User: The target is an EVE domain-containing protein from Giardia intestinalis: MFSTSDALDMGADTQLSGIRTDLINAMNAKPRYILKTNANMVSFKDILKASEQDGSYMYAGITKPADRVLVSRLQLHDQALLIHSAPARMAGAHAIVEVAGRPQAYFDLSLRRQAHRVPLRYIRTLQRVIPLKLLVQVGRELEIELFSEKRRLTIDQITEAQFMALLKLEESREEVDDEATKPSDSSSHSDINY

The starting binder is a nanobody: QLQLQESGPGLVKPSETLSLTCTVSGGSVTSSGYWWGWIRQPPGKGLEWIGDIFNGRYVIYNPSLENRVTISVDTSKNQFSLKLSSVTAADTAVYYCARTPIIGFSPLDFDVRGQGTLVTVSS

Predicted structure:
């Protein structure tokens, strides 16, 4: 690192600006989320369609205890990066969605168990799909639990810094030819993808 | 102890390709958690971000340069490289290679930078 006396020497002003930025970020820090779905069950297009007429998409059937606890704490306008774990051709991050109303506990008759549901609204489509392999690699370096092999989560709370680091990948592209890999359809059912 | 060192020709003719290599020592270009990239400083101006590569595969380029820039990694030599095609006098600058953590990534928030190498584009 160069000294503060370089061509960009703004000594005290630069230090004060950096301190103010840190304080503003801390004061404006808000929880960010990742929502992982199987696109055959809930796709970004389903949420978009439900949102286009001042509506929302009721994301329901949340039964895993850890997911239910996190969902119960969601607040209106909380934002999530929507990723799809399956099918392989849809795998990756597609959209930003937000919480559109209060989460609800309920007894799900078809699943015959306690569940949670939360209305979601579409915010935007990403400029590019962020490949799932890249998300997992970066997510593990960022220590995001949803991408770890230890737990199977569909919803995870992350910091704003983690969220922004993931969103930066929206600007990336792959320089190598990756045509050799075909999507696998065997991972589209049952479990949270590892 | 990680160090970055730029190498390459200091003079390039207009319309040709500027080619630089960054040699990584005291660490590995395959280290996880980092972007590896290039920045430059034209005479009398501030730093300009050129682009970064992650995992030897994924790149982000400055949109103003995107059509002329290629960044690549050679893991066997522990190096990464910049190619900038169709150069003009406006590409005269001191070029630096840099490493930037993935958390809180910003184009100029590197944690390690090379000493820089002047490249002049001139007939």
């Amino acid at each position: 690192m160069f000294s503060t006396s370089d061509a960009l020497d703004m000594g005290a002003d630069t230090q004060l600006s950096g301190i103010r930025t840190d304080l503003i970020n801390a004061m404006n820090a808000k929880p960010r989320y990742i929502l992982k779905t199987n696109a055959n069950m809930v796709s970004f297009k389903d949420i978009l369609k439900a949102s286009e007429q001042d509506g929302s998409y009721m994301y329901a059937g949340i039964t895993k205890p850890a997911d239910r606890v996190l969902v119960s704490r969601l607040q209106l306008h909380d934002q999530a990066l929507l990723i799809h774990s399956a099918p392989a051709r849809m795998a990756g991050a597609h959209a930003i969605v937000e919480v559109a109303g209060r989460p609800q506990a309920y007894f799900d008759l078809s699943l015959r168990r306690q569940a949670h549901r939360v209305p979601l609204r579409y915010i935007r489509t990403l400029q590019r799909v962020i490949p799932l392999k890249l998300l997992v690699q970066v997510g593990r370096e960022l220590e995001i639990e949803l991408f770890s092999e230890k737990r199977r989560l569909t919803i995870d709370q992350i910091t704003e810094a983690q969220f922004m680091a993931l969103l930066k990948l929206e600007e990336s592209r792959e320089e190598v030819d990756d045509e050799a890999t075909k999507p696998s359809d065997s991972s589209s059912h049952s479990d949270i993808n590892y | 102890q990680l160090q970055l060192q730029e190498s390459g020709p200091g003079l390039v003719k207009p319309s040709e390709t500027l080619s630089l290599t960054c040699t990584v020592s005291g660490g590995s270009v395959t280290s996880s958690g980092y972007w590896w990239g290039w920045i430059r400083q034209p005479p009398g101006k501030g730093l300009e971000w050129i682009g970064d590569i992650f995992n030897g595969r994924y790149v982000i380029y400055n949109p103003s340069l995107e059509n002329r820039v290629t960044i690549s990694v050679d893991t066997s030599k522990n190096q990464f490289s910049l190619k900038l095609s169709s150069v003009t006098a406006a590409d005269t600058a001191v070029y630096y290679c840099a490493r930037t953590p993935i958390i809180g990534f910003s184009p100029l928030d590197f944690d390690v930078r090379g000493q820089g190498t002047l490249v002049t584009v001139s007939s």

Where do they meet?

Expert: The nanobody covers a helical patch of the target, with hydrophobic L134, V138, L142 and L169 beside charged E141 and K168. Its CDR2 also pairs, backbone to backbone, with the target loop at R173 and E175. Numbering is sequential along each chain, not by an antibody scheme. All structures and binding changes here are computed predictions, not observations.

User: What does R to Y at position 57 do?

Expert: In CDR2, R57 forms a salt bridge with target E174 and a backbone hydrogen bond with E175. The predicted effect is neutral, so the start remains the working design. Tyrosine keeps the backbone bond, hydrogen bonds to E174 and reaches target T181, K182 and P183, which may offset the lost charge pair.

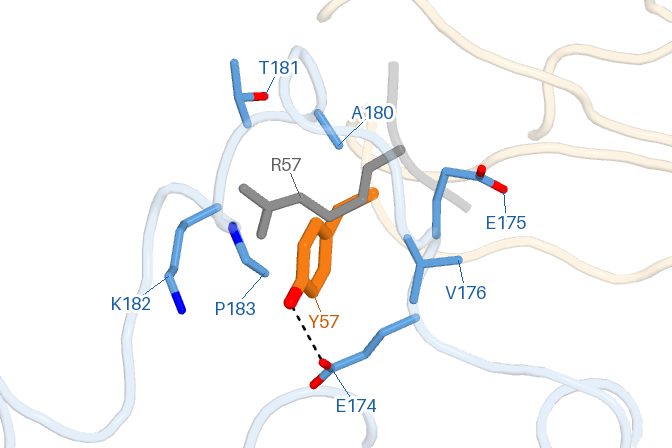
R to Y at position 57 near target E174, E175 and T181 to P183, with the old side chain gray, the new one orange and target residues blue. Here and below, any dashes link polar atoms that lie close in one sampled model; the text follows the consensus of the predictions, so the two can differ.

User: How about Y to F at position 58 with V to I at position 59?

Expert: Binder Y58 rests against target L134 and E174, while V59 contacts target R173 and E175 and bonds to the R173 backbone. This mutant underperforms badly in silico and is dropped. No reliable pose emerges, and the pair alone cannot show which substitution is responsible.

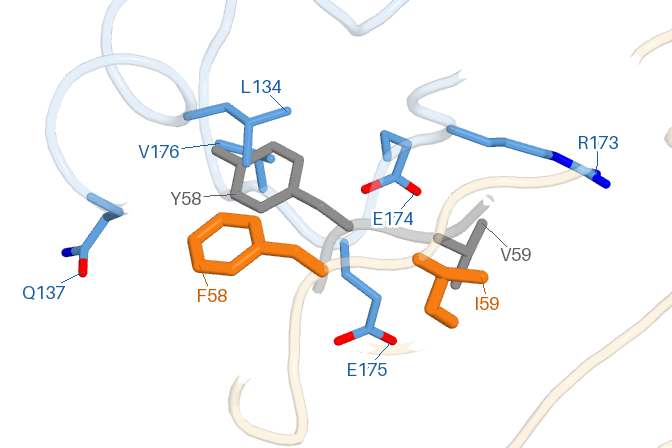
Y to F at position 58 and V to I at position 59, with target L134, Q137 and R173 to V176.

User: And R to L at position 57 with Y to H at position 61?

Expert: Binder R57 pairs with target E174, and binder Y61 lies against target R173. The predicted effect is negative, and the working design stands. Both substitutions could disturb the hold on the target loop, but there is no dependable structure to check.

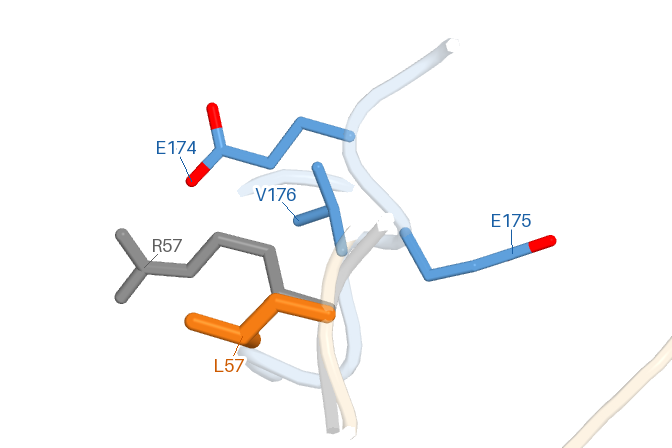
R to L at position 57, with target E174, E175 and V176.

User: What happens with Y to F at position 58 alone?

Expert: This removes only the hydroxyl from the ring touching target L134 and E174. The mutant underperforms in silico and is set aside. Its placement is uncertain, but a polar tip seems useful here. The earlier pair fares worse still, suggesting that isoleucine at 59 adds a cost in that combination.

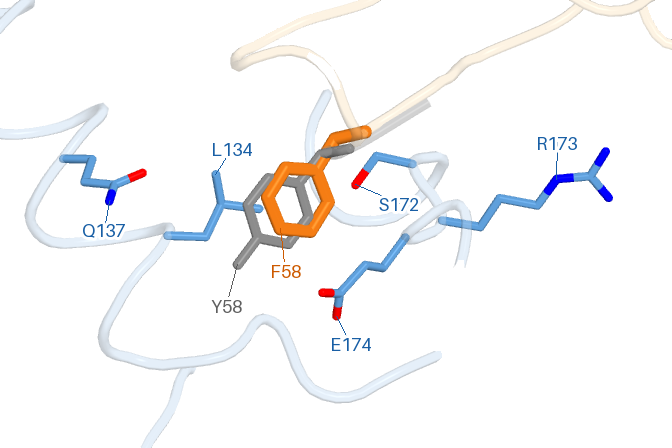
Y to F at position 58, with target L134, Q137 and S172 to E174.

User: What about Y to F at position 61?

Expert: Binder Y61 leans on target R173. Removing its hydroxyl has a negative predicted effect, so tyrosine stays. The hydroxyl may suit the charged target loop, though no trustworthy pose supports that inference.

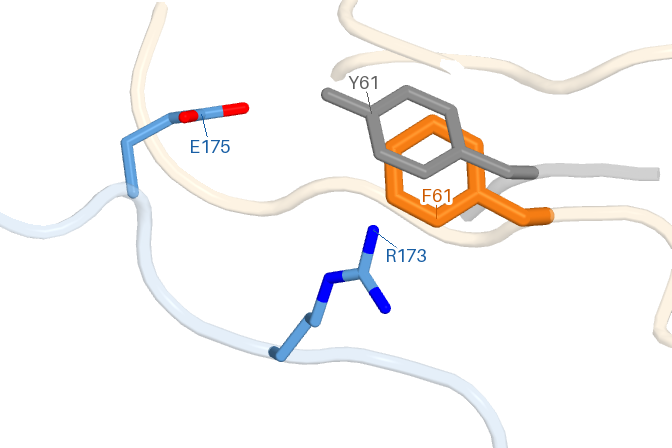
Y to F at position 61, with target R173 and E175.

User: Take S to T at position 32 with R to N at position 57.

Expert: In CDR1, S32 hydrogen bonds to target E141, while binder R57 has its salt bridge to target E174. The mutant comes out level in silico and is not adopted. Threonine keeps the E141 bond, and asparagine bonds to E174 while preserving the backbone link to target E175. A positive charge at 57 appears dispensable.

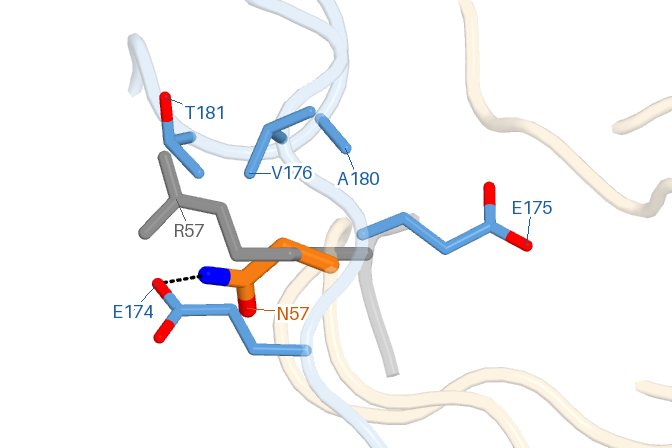
R to N at position 57, with target E174 to V176, A180 and T181.

User: How does W to M at position 35 fare with V to S at position 59?

Expert: Binder W35 touches target L169, and binder V59 sits against target R173 and E175. Together the substitutions underperform in silico, and neither is kept. Smaller side chains may give up packing, but the model cannot place this mutant reliably, and their effects are not separated.

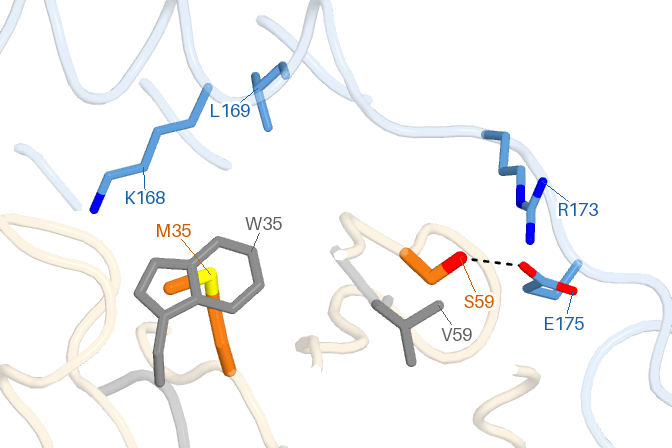
W to M at position 35 and V to S at position 59, with target K168, L169, R173 and E175.

User: And S to I at position 32 with I to W at position 60?

Expert: Binder S32 bonds to target E141, and binder I60 nestles among target K168, E171 and S172. The predicted effect is negative, leaving the working design unchanged. With no convincing pose, either a lost hydroxyl at 32 or crowding at 60 could be the cause.

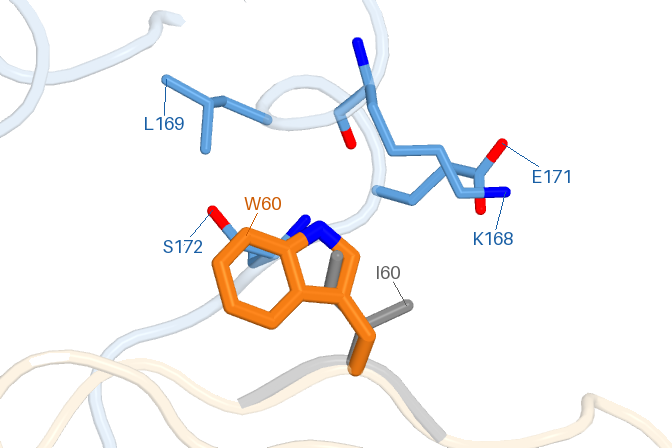
I to W at position 60, laid onto the earlier design's pose, with target K168, L169, E171 and S172.

User: What does Y to R at position 58 give?

Expert: The tyrosine contacts target L134 and E174. Arginine has a neutral predicted effect and is not carried forward. It retains both contacts, makes a salt bridge with E174 and hydrogen bonds to target S172. Given the phenylalanine result, this position seems to favor packing combined with a polar end.

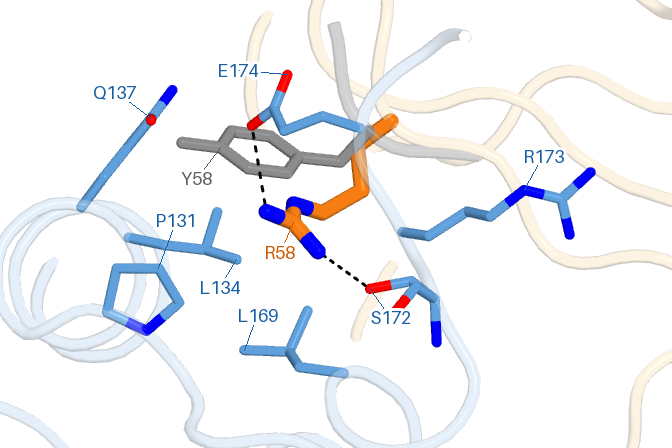
Y to R at position 58, with target residues including L134, S172, R173 and E174.

User: What about I to Y at position 102?

Expert: In CDR3, I102 meets target V138, E141 and L142. The predicted effect is strongly negative, and the mutant is discarded. It has no reliable pose, but a large ring with a polar tip may fit poorly against this largely hydrophobic helical surface.

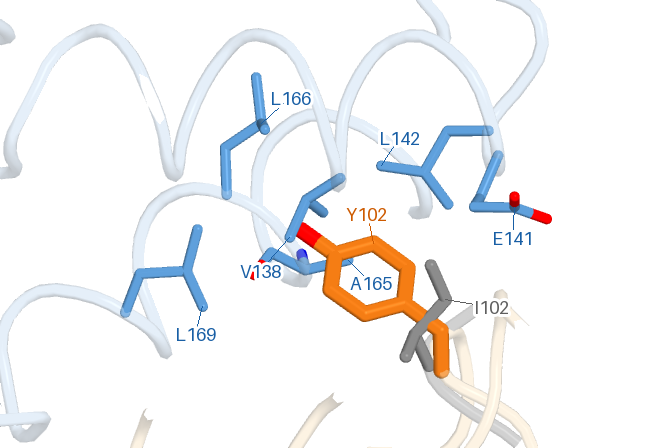
I to Y at position 102, laid onto the earlier design's pose, with target residues including V138, E141, L142 and L169.

User: And I to L at position 102?

Expert: This changes the branching of the side chain facing target V138, E141 and L142. The mutant outperforms the start in silico and becomes the working design. Leucine touches V138 and E141, and the pose shifts so that binder D52 forms a salt bridge with target K168 and binder F105 meets target A161. Leucine's shape may seat the nanobody better, although those two added contacts also appear in the neutral Y57 mutant and cannot alone explain the gain.

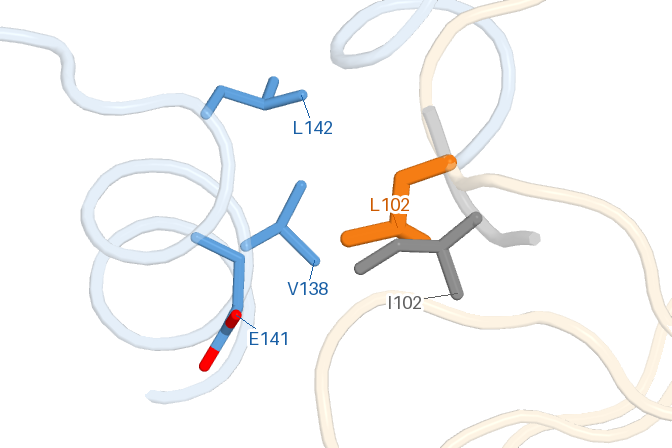
I to L at position 102, with target V138, E141 and L142.

User: How does Y to W at position 61 compare?

Expert: In the working design, Y61 touches target R173 and hydrogen bonds to E175. Tryptophan underperforms in silico and is not kept. It still contacts R173 but loses the hydrogen bond. Like the phenylalanine and histidine mutants, this is consistent with a role for tyrosine's hydroxyl.

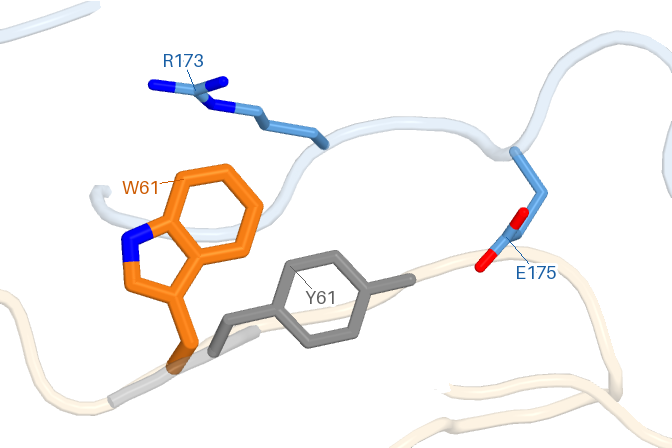
Y to W at position 61, with target R173 and E175.

User: What follows from F to L at position 105?

Expert: In CDR3, F105 now rests on target A161 and M164. The predicted effect is neutral, so the working design keeps phenylalanine. Leucine makes no persistent target contact, which suggests that the ring's contacts contribute little.

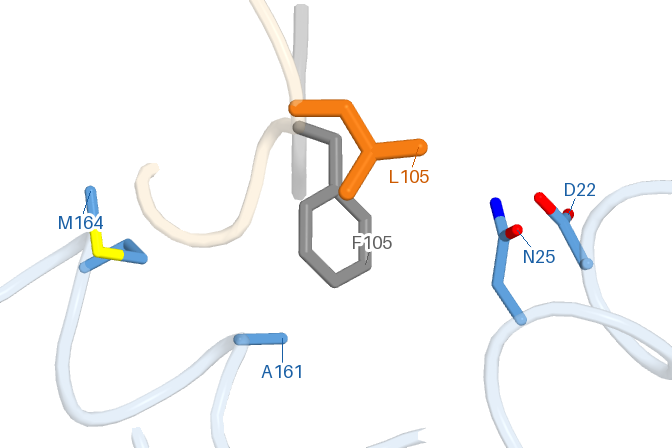
F to L at position 105, with target D22, N25, A161 and M164.

User: And F to Y at position 54?

Expert: In CDR2, F54 covers target L134 and V138. Here the predicted effect is positive, and Y54 joins L102 in the working design. Tyrosine keeps those contacts, extends to target Q137 and E141, and hydrogen bonds to E141. As the pose adjusts, binder S32 loses its own bond to E141, and binder L102 trades target V138 for L142. The likely advantage is a ring that covers hydrophobic surface while its hydroxyl reaches the neighboring carboxylate.

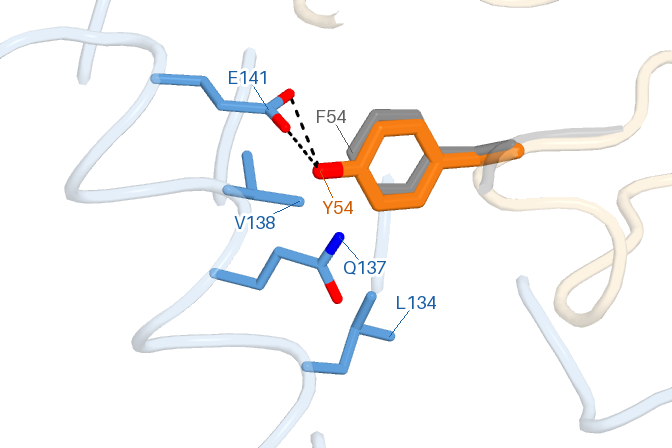
F to Y at position 54, with the old binder laid onto the new pose beside target L134, Q137, V138 and E141.

User: What about W to Y at position 35?

Expert: Binder W35 now lies against target K168 and L169. The mutant roughly matches the working design in silico and does not replace it. Tyrosine keeps only the K168 contact, while target E141 regains its hydrogen bond with binder S32 and loses those with binder G33 and Y54. A smaller aromatic seems tolerable, though the contacts do not clearly explain the even result.

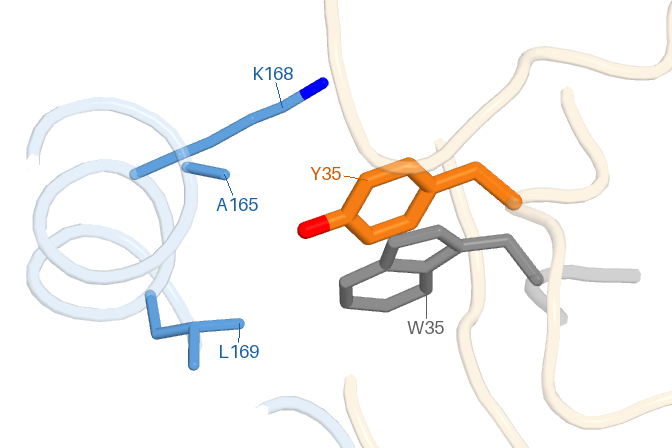
W to Y at position 35, with target A165, K168 and L169.

User: How does I to R at position 60 do?

Expert: Binder I60 contacts target K168, E171 and S172. The predicted effect is neutral, and isoleucine stays. Arginine keeps those neighbors and adds a salt bridge with E171. However, K168 loses its salt bridge with binder D52 and bonds to the CDR3 backbone instead, so gains and losses may cancel.

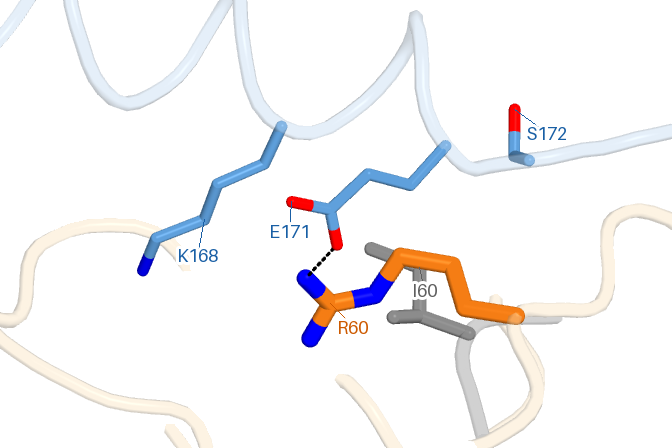
I to R at position 60, with target K168, E171 and S172.

User: And S to G at position 32 with F to L at position 105?

Expert: In the current pose, binder S32 touches target E141 without a hydrogen bond, and binder F105 has no lasting target contact. This mutant outperforms the working design in silico, and both substitutions are carried forward. G32 only grazes E141, and L105 finds no stable partner. Packing is lost between binder R57 and target E174, and between binder L102 and target E141, so the contacts do not explain the gain. Leucine's earlier neutral result hints at glycine, but it comes from a different background and cannot settle the credit.

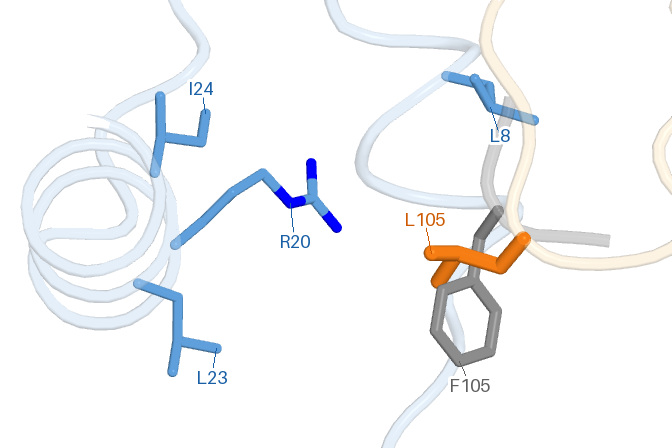
F to L at position 105, with target L8, R20, L23 and I24.

User: Which design is best overall?

Expert: The best is this sequence: QLQLQESGPGLVKPSETLSLTCTVSGGSVTSGGYWWGWIRQPPGKGLEWIGDIYNGRYVIYNPSLENRVTISVDTSKNQFSLKLSSVTAADTAVYYCARTPLIGLSPLDFDVRGQGTLVTVSS

It carries S to G at position 32, F to Y at position 54, I to L at position 102 and F to L at position 105. It outperforms the start by a wide margin in silico, and its interface is modelled with confidence.

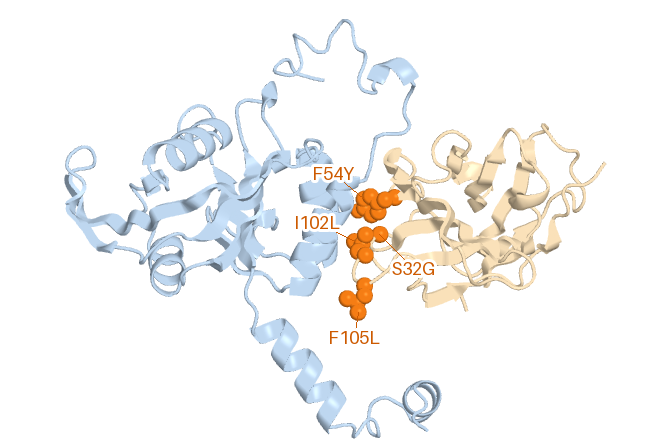
The whole final complex, with the target pale blue, the binder pale orange and side chains that differ from the start as orange spheres.

User: What does this target want from a binder?

Expert: The predictions favor an interface carried largely by CDR2. They prefer tyrosine at binder position 54, spanning target L134, V138 and E141, a polar-tipped tyrosine or arginine at 58, and tyrosine at 61 beside target R173. Binder positions 57 and 59 pair with the target loop's backbone, with arginine, tyrosine or asparagine tolerated at 57 and valine the best-supported choice at 59. Around target K168, the best design has D52 for a salt bridge, an aromatic at 35 and isoleucine at 60, where arginine also serves. In CDR3, aliphatic L102 and I103 meet target L142. Glycine at 32 and leucine at 105 are favored as a pair, despite making little contact.

The predictions argue against tyrosine at 102, phenylalanine at 58, especially with isoleucine at 59, and phenylalanine or tryptophan at 61. Tryptophan at 60 and the other substitutions seen only in underperforming pairs deserve caution, though their individual costs are unknown.